The starting design is a 90-residue minibinder that lays its four-stranded sheet and second helix against a helical patch on a MaoC-like domain-containing protein from Pseudomonadota. All structures and binding outcomes here are predictions from modeled complexes, not measurements.

Target: MPTLVYFEDLEVGSVHVGSNCTCDEAEMLDFALKNDPWPFHLDLVAAAQSPFGERIASGGFIVTLWYRSLIEVYNTNHRRWVFLGGFDWKLKFVRPLRAGDSVQARLVVKDKRVSNKPGRGIVTLSTELRSQESEVVCTVEVIVMVSTRGEP

Starting design: MSEEEIIEMAKEEVRKAVRKVVSPENAGKVIDATHVLKNSLPDVAYYMFVAKAGDEYFLALVIVDKASGEIEYINASKLSRRTAERLLNN

Backbone model:
């Protein structure tokens, strides 16, 4: 069984680094056709003529890579953060991502406070999704509930 | 026009588009076009194809106007074998 990570175990200012994820061309195209069908996300000729000048990943696909990178932090055979749900997301798309690029999440526990409801705490997690050139592609700030150990 | 009839019509246009971008050593070869994905919107339908001519692969996007049945957009561009195989197995 994995070691459970509760609210009390999280330290403000701690840094957690996710796995490196490749922006796979086939996955990017599949996502775009199914969820975000614009010629500039699909067709190289259309993309070249677009304001972007190149074919770029859908914003939603970048969010899937954010999830994927952070699995290694939250949920492994040895460690599981006890999330109870999320309230707010703040997303900023800073730079485009292209097929063949890679990204890696850097998560900081920004803040935590006790909840008015028993058994849970409120945690602010701030993530920078960084490219292979160490440039920020996307930032994601989430406010989540994490389980306490069940007491005072 | 049935979905199958639209797809077969689109394949012929894909072959024409591929002939514009195929390398000289593959120009006379049979072009095999495979429909891999579709998304039907209110007014248009997007059809994505992977095409093969010899050892070259291509991605083609075909956009069909649903009211007229006519192709509003068609283009093909070179695609790596790795990506082509991934899309064909999707």

The sheet covers the target's Leu29, Leu33, Pro37, Pro39 and Leu42, and hydrogen-bonds to its Asp43. The second helix rests on the target's Ala26, with polar links to Asp24, Glu25 and Glu27. Every change is made in the binder, and each round is compared with the baseline, the best design so far.

Round 1. What does Leu37→Thr + Met48→Gln + Leu59→Tyr + Leu87→Ile do? In that order, the old side chains touch the target's Asp30 and Leu33, Leu33, Leu29, and Ala26.

Result: The variant is far less likely to bind, by the model, and cannot be placed reliably. Adding polar groups over the target's leucines may be costly, though no single change can be blamed.

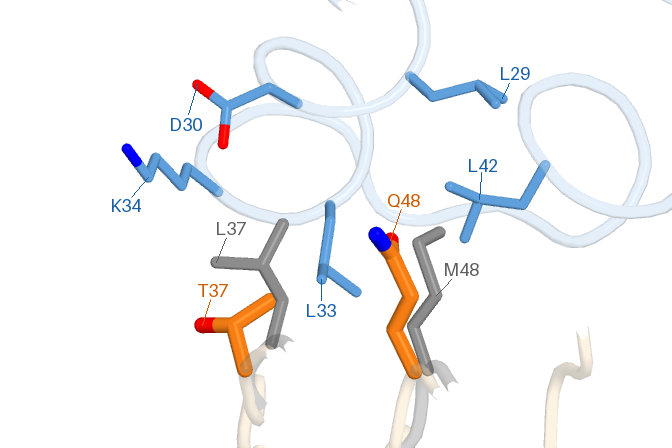
Met48→Gln and Leu37→Thr near the target's Leu29, Asp30 and Leu33, with old side chains gray, new ones orange and target residues blue. Here and below, any dashes link polar atoms that lie close in one sampled model; the discussion ignores those that don't recur across predictions.

Round 2. Val21, in the first helix, makes no lasting contact with the target. How does Val21→Ile fare?

Result: It is predicted to impair binding, and the pose becomes uncertain. The contacts do not explain why.

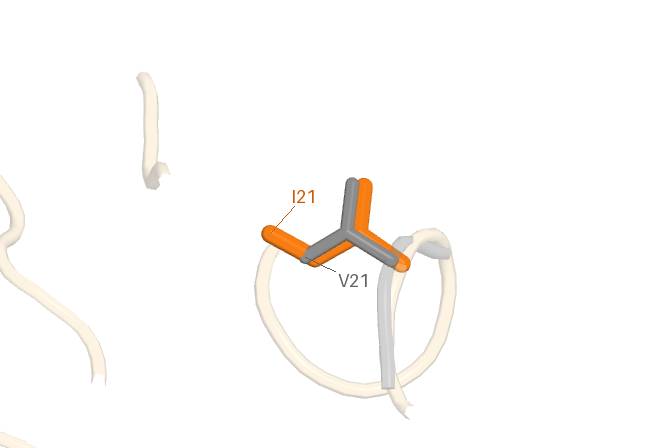
Val21→Ile, with no target residue close enough to draw.

Round 3. What follows from Asn39→His + Arg86→Ser + Leu87→Met? Asn39 hydrogen-bonds to the backbone of the target's Leu33. Arg86 forms salt bridges with the target's Asp24 and Glu27 and, like Leu87, touches its Ala26.

Result: Predicted binding is diminished, with no dependable pose. Serine cannot form salt bridges, which may be part of the cost.

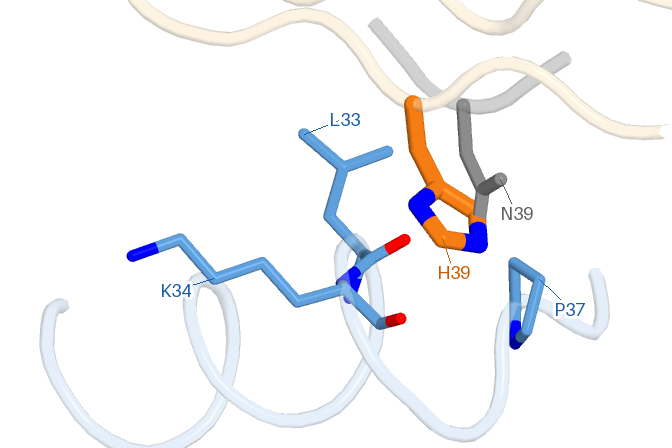
Asn39→His beside the target's Leu33, Lys34 and Pro37.

Round 4. Leu41 rests against the target's Pro37. What is the effect of Leu41→Asn?

Result: By the model, the design is less likely to bind, and its placement is unclear. A polar amide is probably a poorer partner for the proline ring.

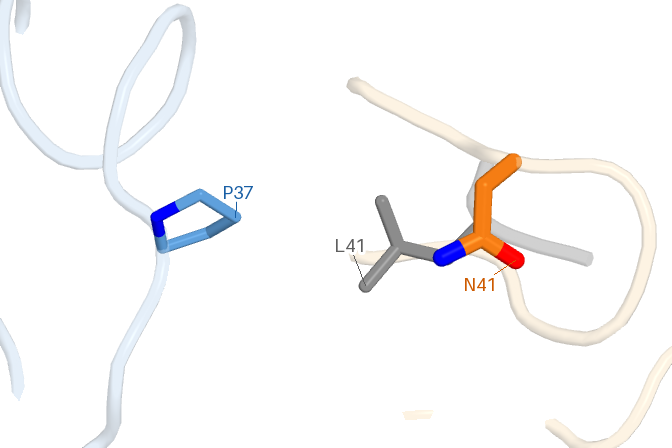
Leu41→Asn beside the target's Pro37.

Round 5. How does the design respond to Met48→Leu + Leu61→Tyr + Arg86→Lys? Met48 touches the target's Leu33, Leu61 its Leu42 and Asp43, and Arg86 its Asp24, Glu27 and Ala26.

Result: The set is predicted to impair binding and yields no trustworthy pose. Lysine keeps the charge and leucine stays nonpolar, so shape or reach may be at issue.

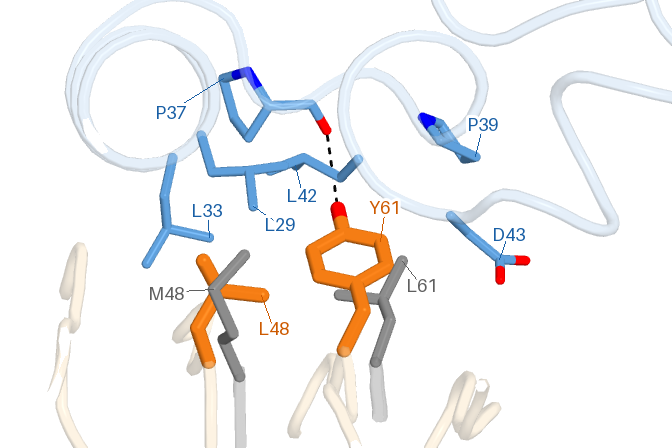
Leu61→Tyr and Met48→Leu near the target's Leu33, Pro39, Leu42 and Asp43.

Round 6. What about Asn39→Glu + Tyr46→Trp + Asn90→Tyr? Asn39 bonds to the target's Leu33 backbone. Tyr46 contacts the target's Leu33, Pro37, Pro39 and Leu42 and bonds to the Pro37 backbone, while Asn90 has no regular partner.

Result: Predicted binding falls sharply, and the model settles on no arrangement. Glutamate cannot donate a hydrogen bond as asparagine does, and tryptophan may crowd the site.

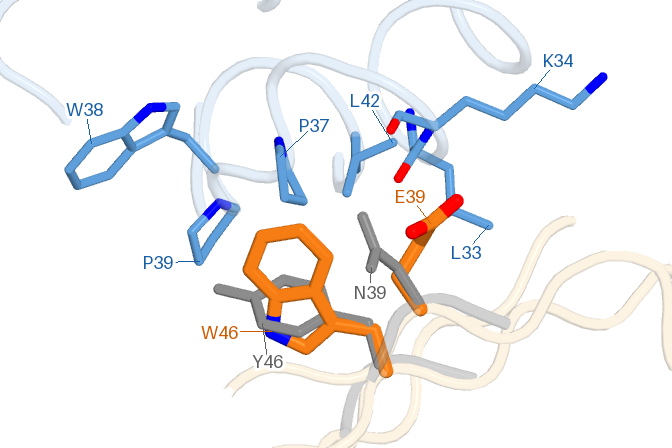
Tyr46→Trp and Asn39→Glu, overlaid on the earlier design's pose, near the target's Leu33, Pro37 and Pro39.

Round 7. Leu59, on the third strand, touches the target's Leu29. What does Leu59→Met do?

Result: It is predicted to improve binding and becomes the baseline. Met59 contacts the target's Leu42 instead, the binder's Met48 picks up Leu29, and its Asn75 gains a hydrogen bond to the target's Asp43. The flexible, unbranched side chain may let the sheet settle more snugly.

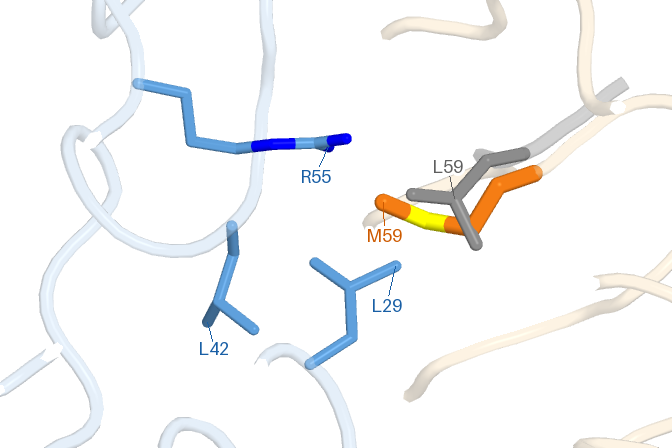
Leu59→Met among the target's Leu29, Leu42 and Arg55.

Round 8. Thr83 hydrogen-bonds to the target's Glu25 and sits against Glu25 and Ala26. How does Thr83→Met fare?

Result: The model makes this design much less likely to bind and cannot position it with confidence. Methionine lacks the hydroxyl and is probably too long for this close approach.

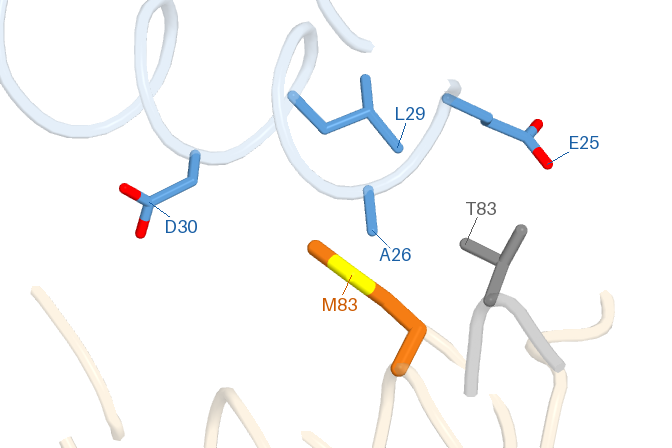
Thr83→Met beside the target's Glu25 and Ala26.

Round 9. What comes of His35→Val + Asp43→Glu + Ser80→Pro + Leu87→Phe? The binder's His35 and Asp43 have no stable contacts, Ser80 grazes the target's Glu25, and Leu87 touches its Ala26.

Result: Together they are predicted to boost binding, and all four join the baseline. Phe87 spans the target's Ala26 and Leu29, and the binder's Tyr73 gains the target's Pro39. Meanwhile the binder's Leu41 leaves the target's Pro37, and its Tyr46 loses Leu33 and the backbone bond. The ring's wider nonpolar cover is a plausible contributor, but is not tested alone.

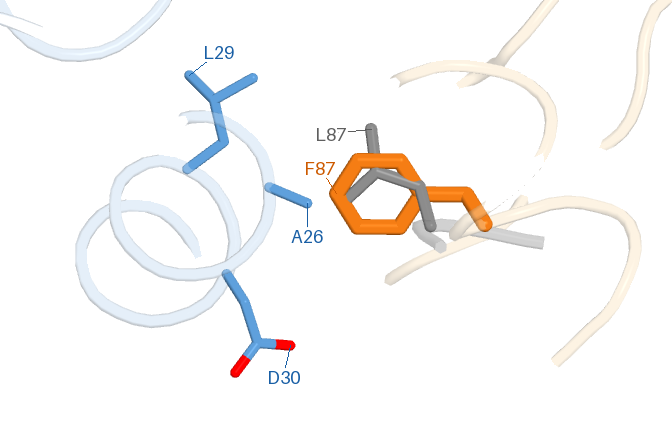
Leu87→Phe near the target's Ala26, Leu29 and Asp30.

Round 10. What happens with Val35→His + Met59→Leu + Pro80→Ser + Phe87→Leu? Val35 has no regular partner, Met59 touches the target's Leu42, Pro80 brushes its Glu25, and Phe87 covers its Ala26 and Leu29.

Result: These reversions are predicted to impair binding greatly. Leu59 returns to the target's Leu29, and Leu87 reaches only Ala26. The binder's Glu43, the only earlier change left, apparently cannot sustain the gains alone.

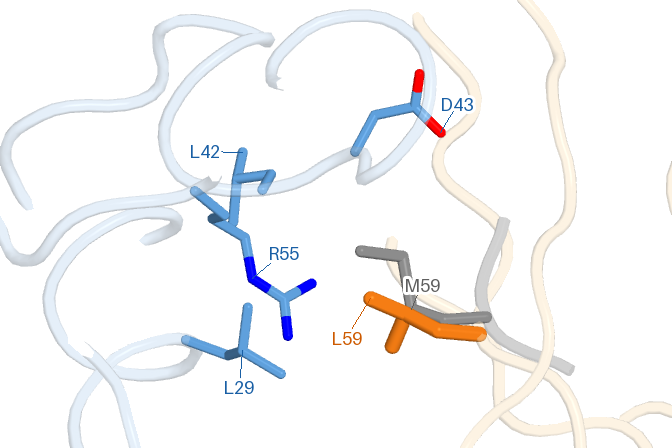
Met59→Leu near the target's Leu29, Leu42 and Asp43.

Round 11. How does Asn39→Pro + Tyr73→Phe + Ser77→Leu turn out? Asn39 now bonds to the backbone of the target's Leu33 and Lys34. Tyr73 touches the target's Pro39 and bonds to its Asp43, and Ser77 meets its Leu44.

Result: Binding becomes far less likely, by the model, with no reliable pose. Neither proline nor phenylalanine can make the old side-chain hydrogen bonds, and proline may also distort the strand.

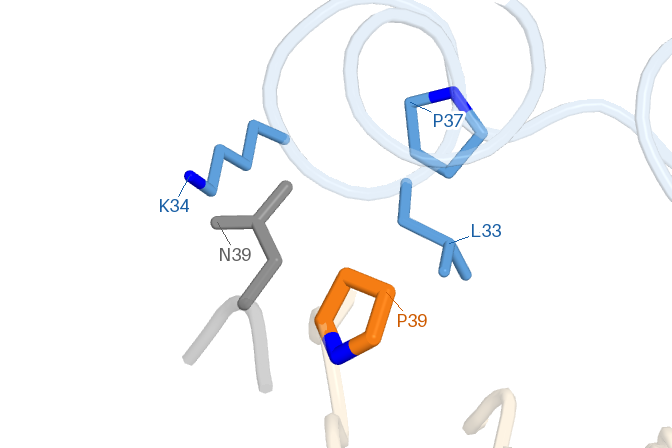
Asn39→Pro beside the target's Leu33, Lys34 and Pro37.

Round 12. What does Met59→Leu + Ala67→Glu + Gly69→Glu + Leu79→Ile do? Met59 contacts the target's Leu42, Leu79 skims its Glu25 and Leu29, and Ala67 and Gly69 make no consistent contact.

Result: The combination is predicted to diminish binding severely, leaving the pose unresolved. Losing Met59 is a likely factor, given round 7, though the other changes may contribute.

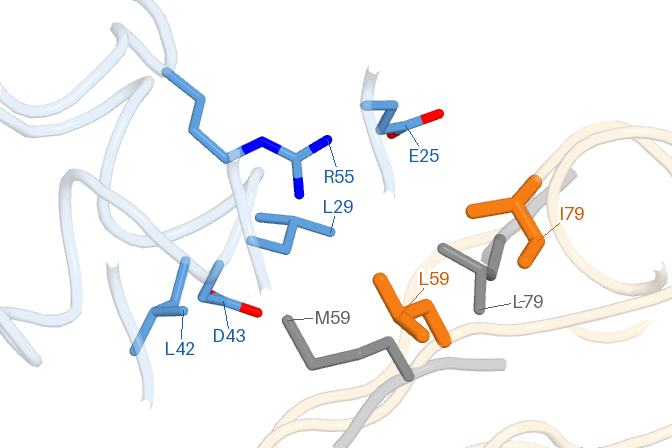
Met59→Leu and Leu79→Ile near the target's Glu25, Leu29 and Leu42.

Round 13. What about Leu37→Val + Leu61→Ala + Ile63→Phe + Tyr73→Trp? Leu37 touches the target's Asp30 and Leu33, and Leu61 its Pro39 and Leu42. Ile63 just reaches the target's Pro39, which Tyr73 contacts while bonding to the target's Asp43.

Result: Predicted binding is essentially unchanged, so the baseline stays. Val37 meets the target's Leu33 and Lys34, Ala61 keeps Leu42, and Phe63 covers Pro39 and Leu42. Trp73 keeps Pro39 without the hydrogen bond, and Met59 loses Leu42. The binder's Tyr46 and Met48 gain the target's Leu33 and Leu29, respectively. New nonpolar contacts seem to offset the losses.

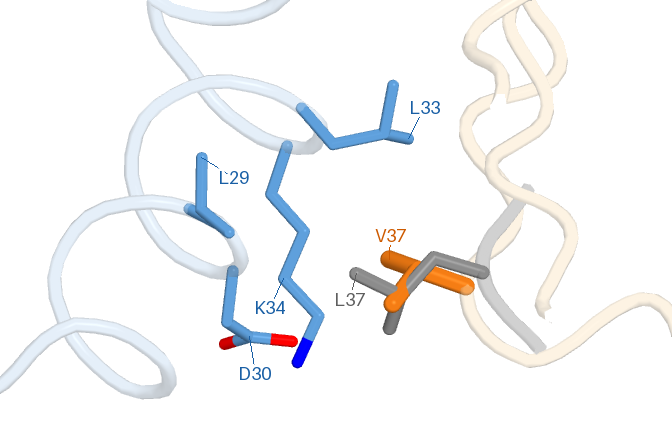
Leu37→Val near the target's Asp30, Leu33 and Lys34.

Round 14. What follows from Gly69→Asp + Ile74→Leu + Lys78→Pro? All lie on the fourth strand, and only Lys78 reaches the target, lightly, at Leu44.

Result: The design is far more likely to bind, by the model, and becomes the baseline. Pro78 still only grazes the target's Leu44, while the binder's Pro80 now rests against the target's Glu25. The contacts hardly explain so large a gain, though a better-shaped or stiffer backbone might.

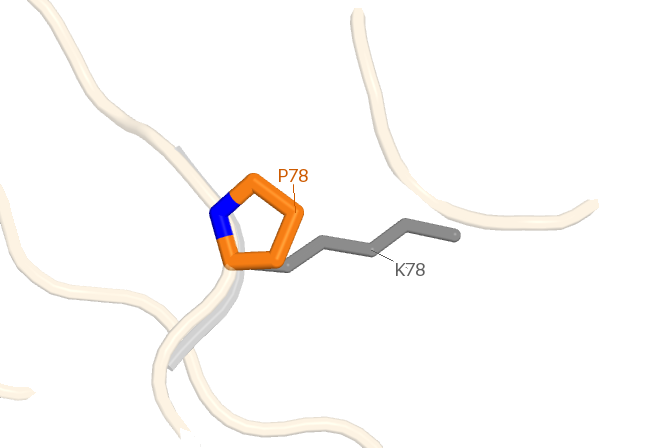
Lys78→Pro, with no target residue close enough to draw.

Round 15. How does Met59→Trp + Arg86→Ile + Phe87→Ile fare? Met59 touches the target's Leu42, Arg86 pairs with its Asp24 and touches Ala26, and Phe87 covers its Ala26 and Leu29.

Result: A steep drop in binding is predicted, with no clear placement. The salt bridge and the Phe87 ring are both removed, and tryptophan may be too bulky at position 59.

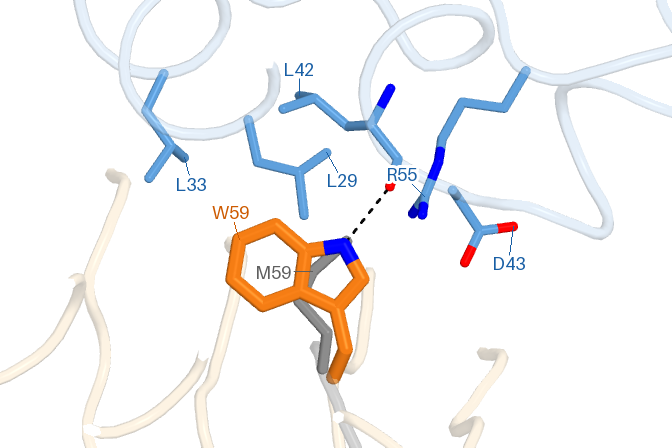
Met59→Trp near the target's Leu29, Leu33 and Leu42.

Round 16. What is the effect of Leu37→Met + Tyr46→Leu + Leu61→Arg + Arg86→Gln? In order, the old residues contact the target's Asp30 and Leu33, Pro37, Pro39 and Leu42, and Asp24 and Ala26.

Result: The changes are predicted to impair binding heavily, and the pose is uncertain. Putting a charge on a nonpolar patch while removing the one facing the target's Asp24 could account for this.

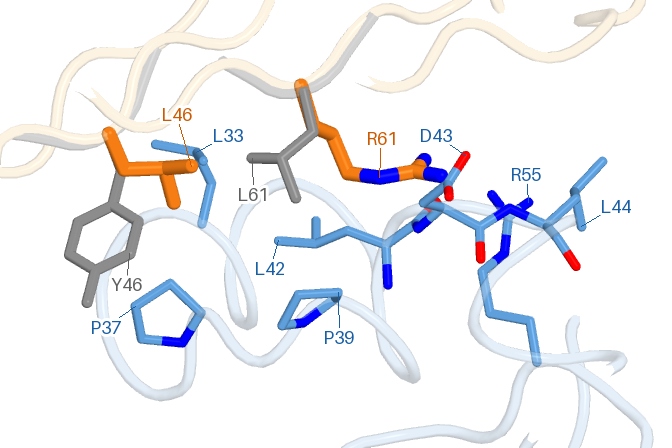
Leu61→Arg and Tyr46→Leu, overlaid on the earlier design's pose, near the target's Pro37, Pro39 and Leu42.

Round 17. What happens with Leu37→Arg + Asn39→Tyr + Tyr46→Leu + Met48→Asp? Leu37, Asn39 and Met48 surround the target's Leu33, with Asn39 bonding to the backbone there, and Tyr46 touches the target's Pro37.

Result: By the model, this variant is much less likely to bind and has no settled pose. Burying charges against the target's Leu33 is probably unfavorable, as is losing the asparagine's bonds.

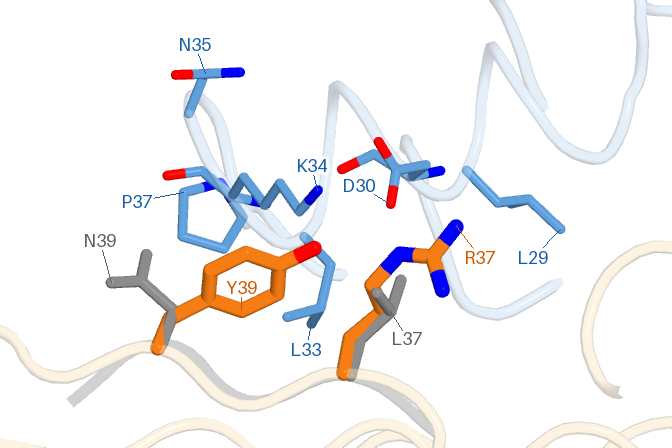
Asn39→Tyr and Leu37→Arg, overlaid on the earlier design's pose, near the target's Asp30, Leu33 and Lys34.

Round 18. What does Lys38→Asp + Pro78→Ile + Thr83→Asp do? Lys38 brushes the target's Leu33, Pro78 brushes its Leu44, and Thr83 hydrogen-bonds to its Glu25.

Result: The set is predicted to diminish binding greatly, and no convincing pose emerges. Aspartate at 83 may be repelled by the target's Glu25 and, like methionine earlier, lacks the hydroxyl, though the other changes could also matter.

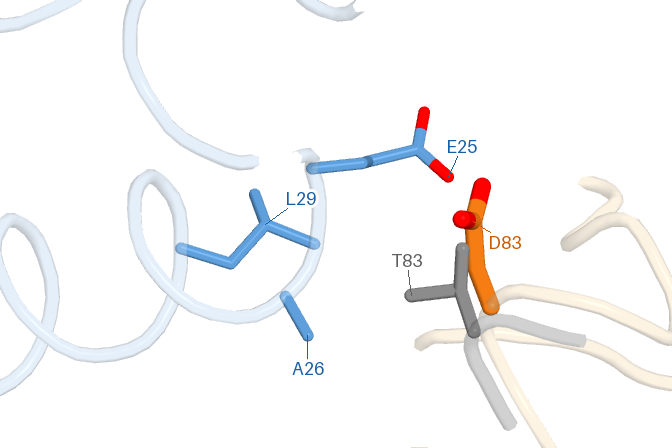
Thr83→Asp, overlaid on the earlier design's pose, beside the target's Glu25 and Ala26.

The best design is the one from round 14, carrying His35→Val + Asp43→Glu + Leu59→Met + Gly69→Asp + Ile74→Leu + Lys78→Pro + Ser80→Pro + Leu87→Phe. It is far more likely to bind than the start, by the model, and its interface is predicted with confidence.

Final design: MSEEEIIEMAKEEVRKAVRKVVSPENAGKVIDATVVLKNSLPEVAYYMFVAKAGDEYFMALVIVDKASDEIEYLNASPLPRRTAERFLNN

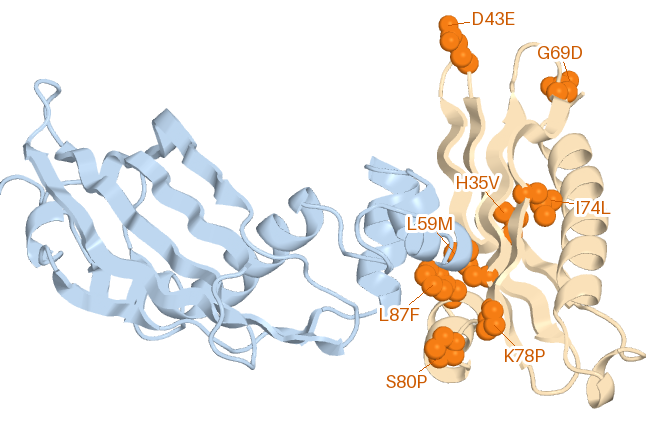
The whole final complex, with the target pale blue, the binder pale orange and side chains that differ from the start as orange spheres.

For this target, the predictions favor a nonpolar sheet face with polar anchors around it. The binder's Leu37 and Met48 cover the target's Leu33, Tyr46 meets Pro37, Leu61 spans Pro39 and Leu42, and Phe87 covers Ala26 and Leu29. Position 59 favors flexible methionine over leucine, and position 83 favors small, hydroxyl-bearing threonine, which bonds to the target's Glu25. Both preferences rest on single changes.

The other anchors are the binder's Asn39 on the backbone of the target's Leu33 and Lys34, Tyr73 and Asn75 on its Asp43, and positively charged Arg86 on its Asp24. Evidence for these comes from contacts or combined changes, as does that for the prolines at 78 and 80.

The predictions allow some exchange of nonpolar bulk around binder positions 37, 61, 63 and 73. They argue against charged or polar substitutions over the target's leucines and prolines, large rings at 59, a long or acidic residue at 83, and replacing Asn39 or Arg86.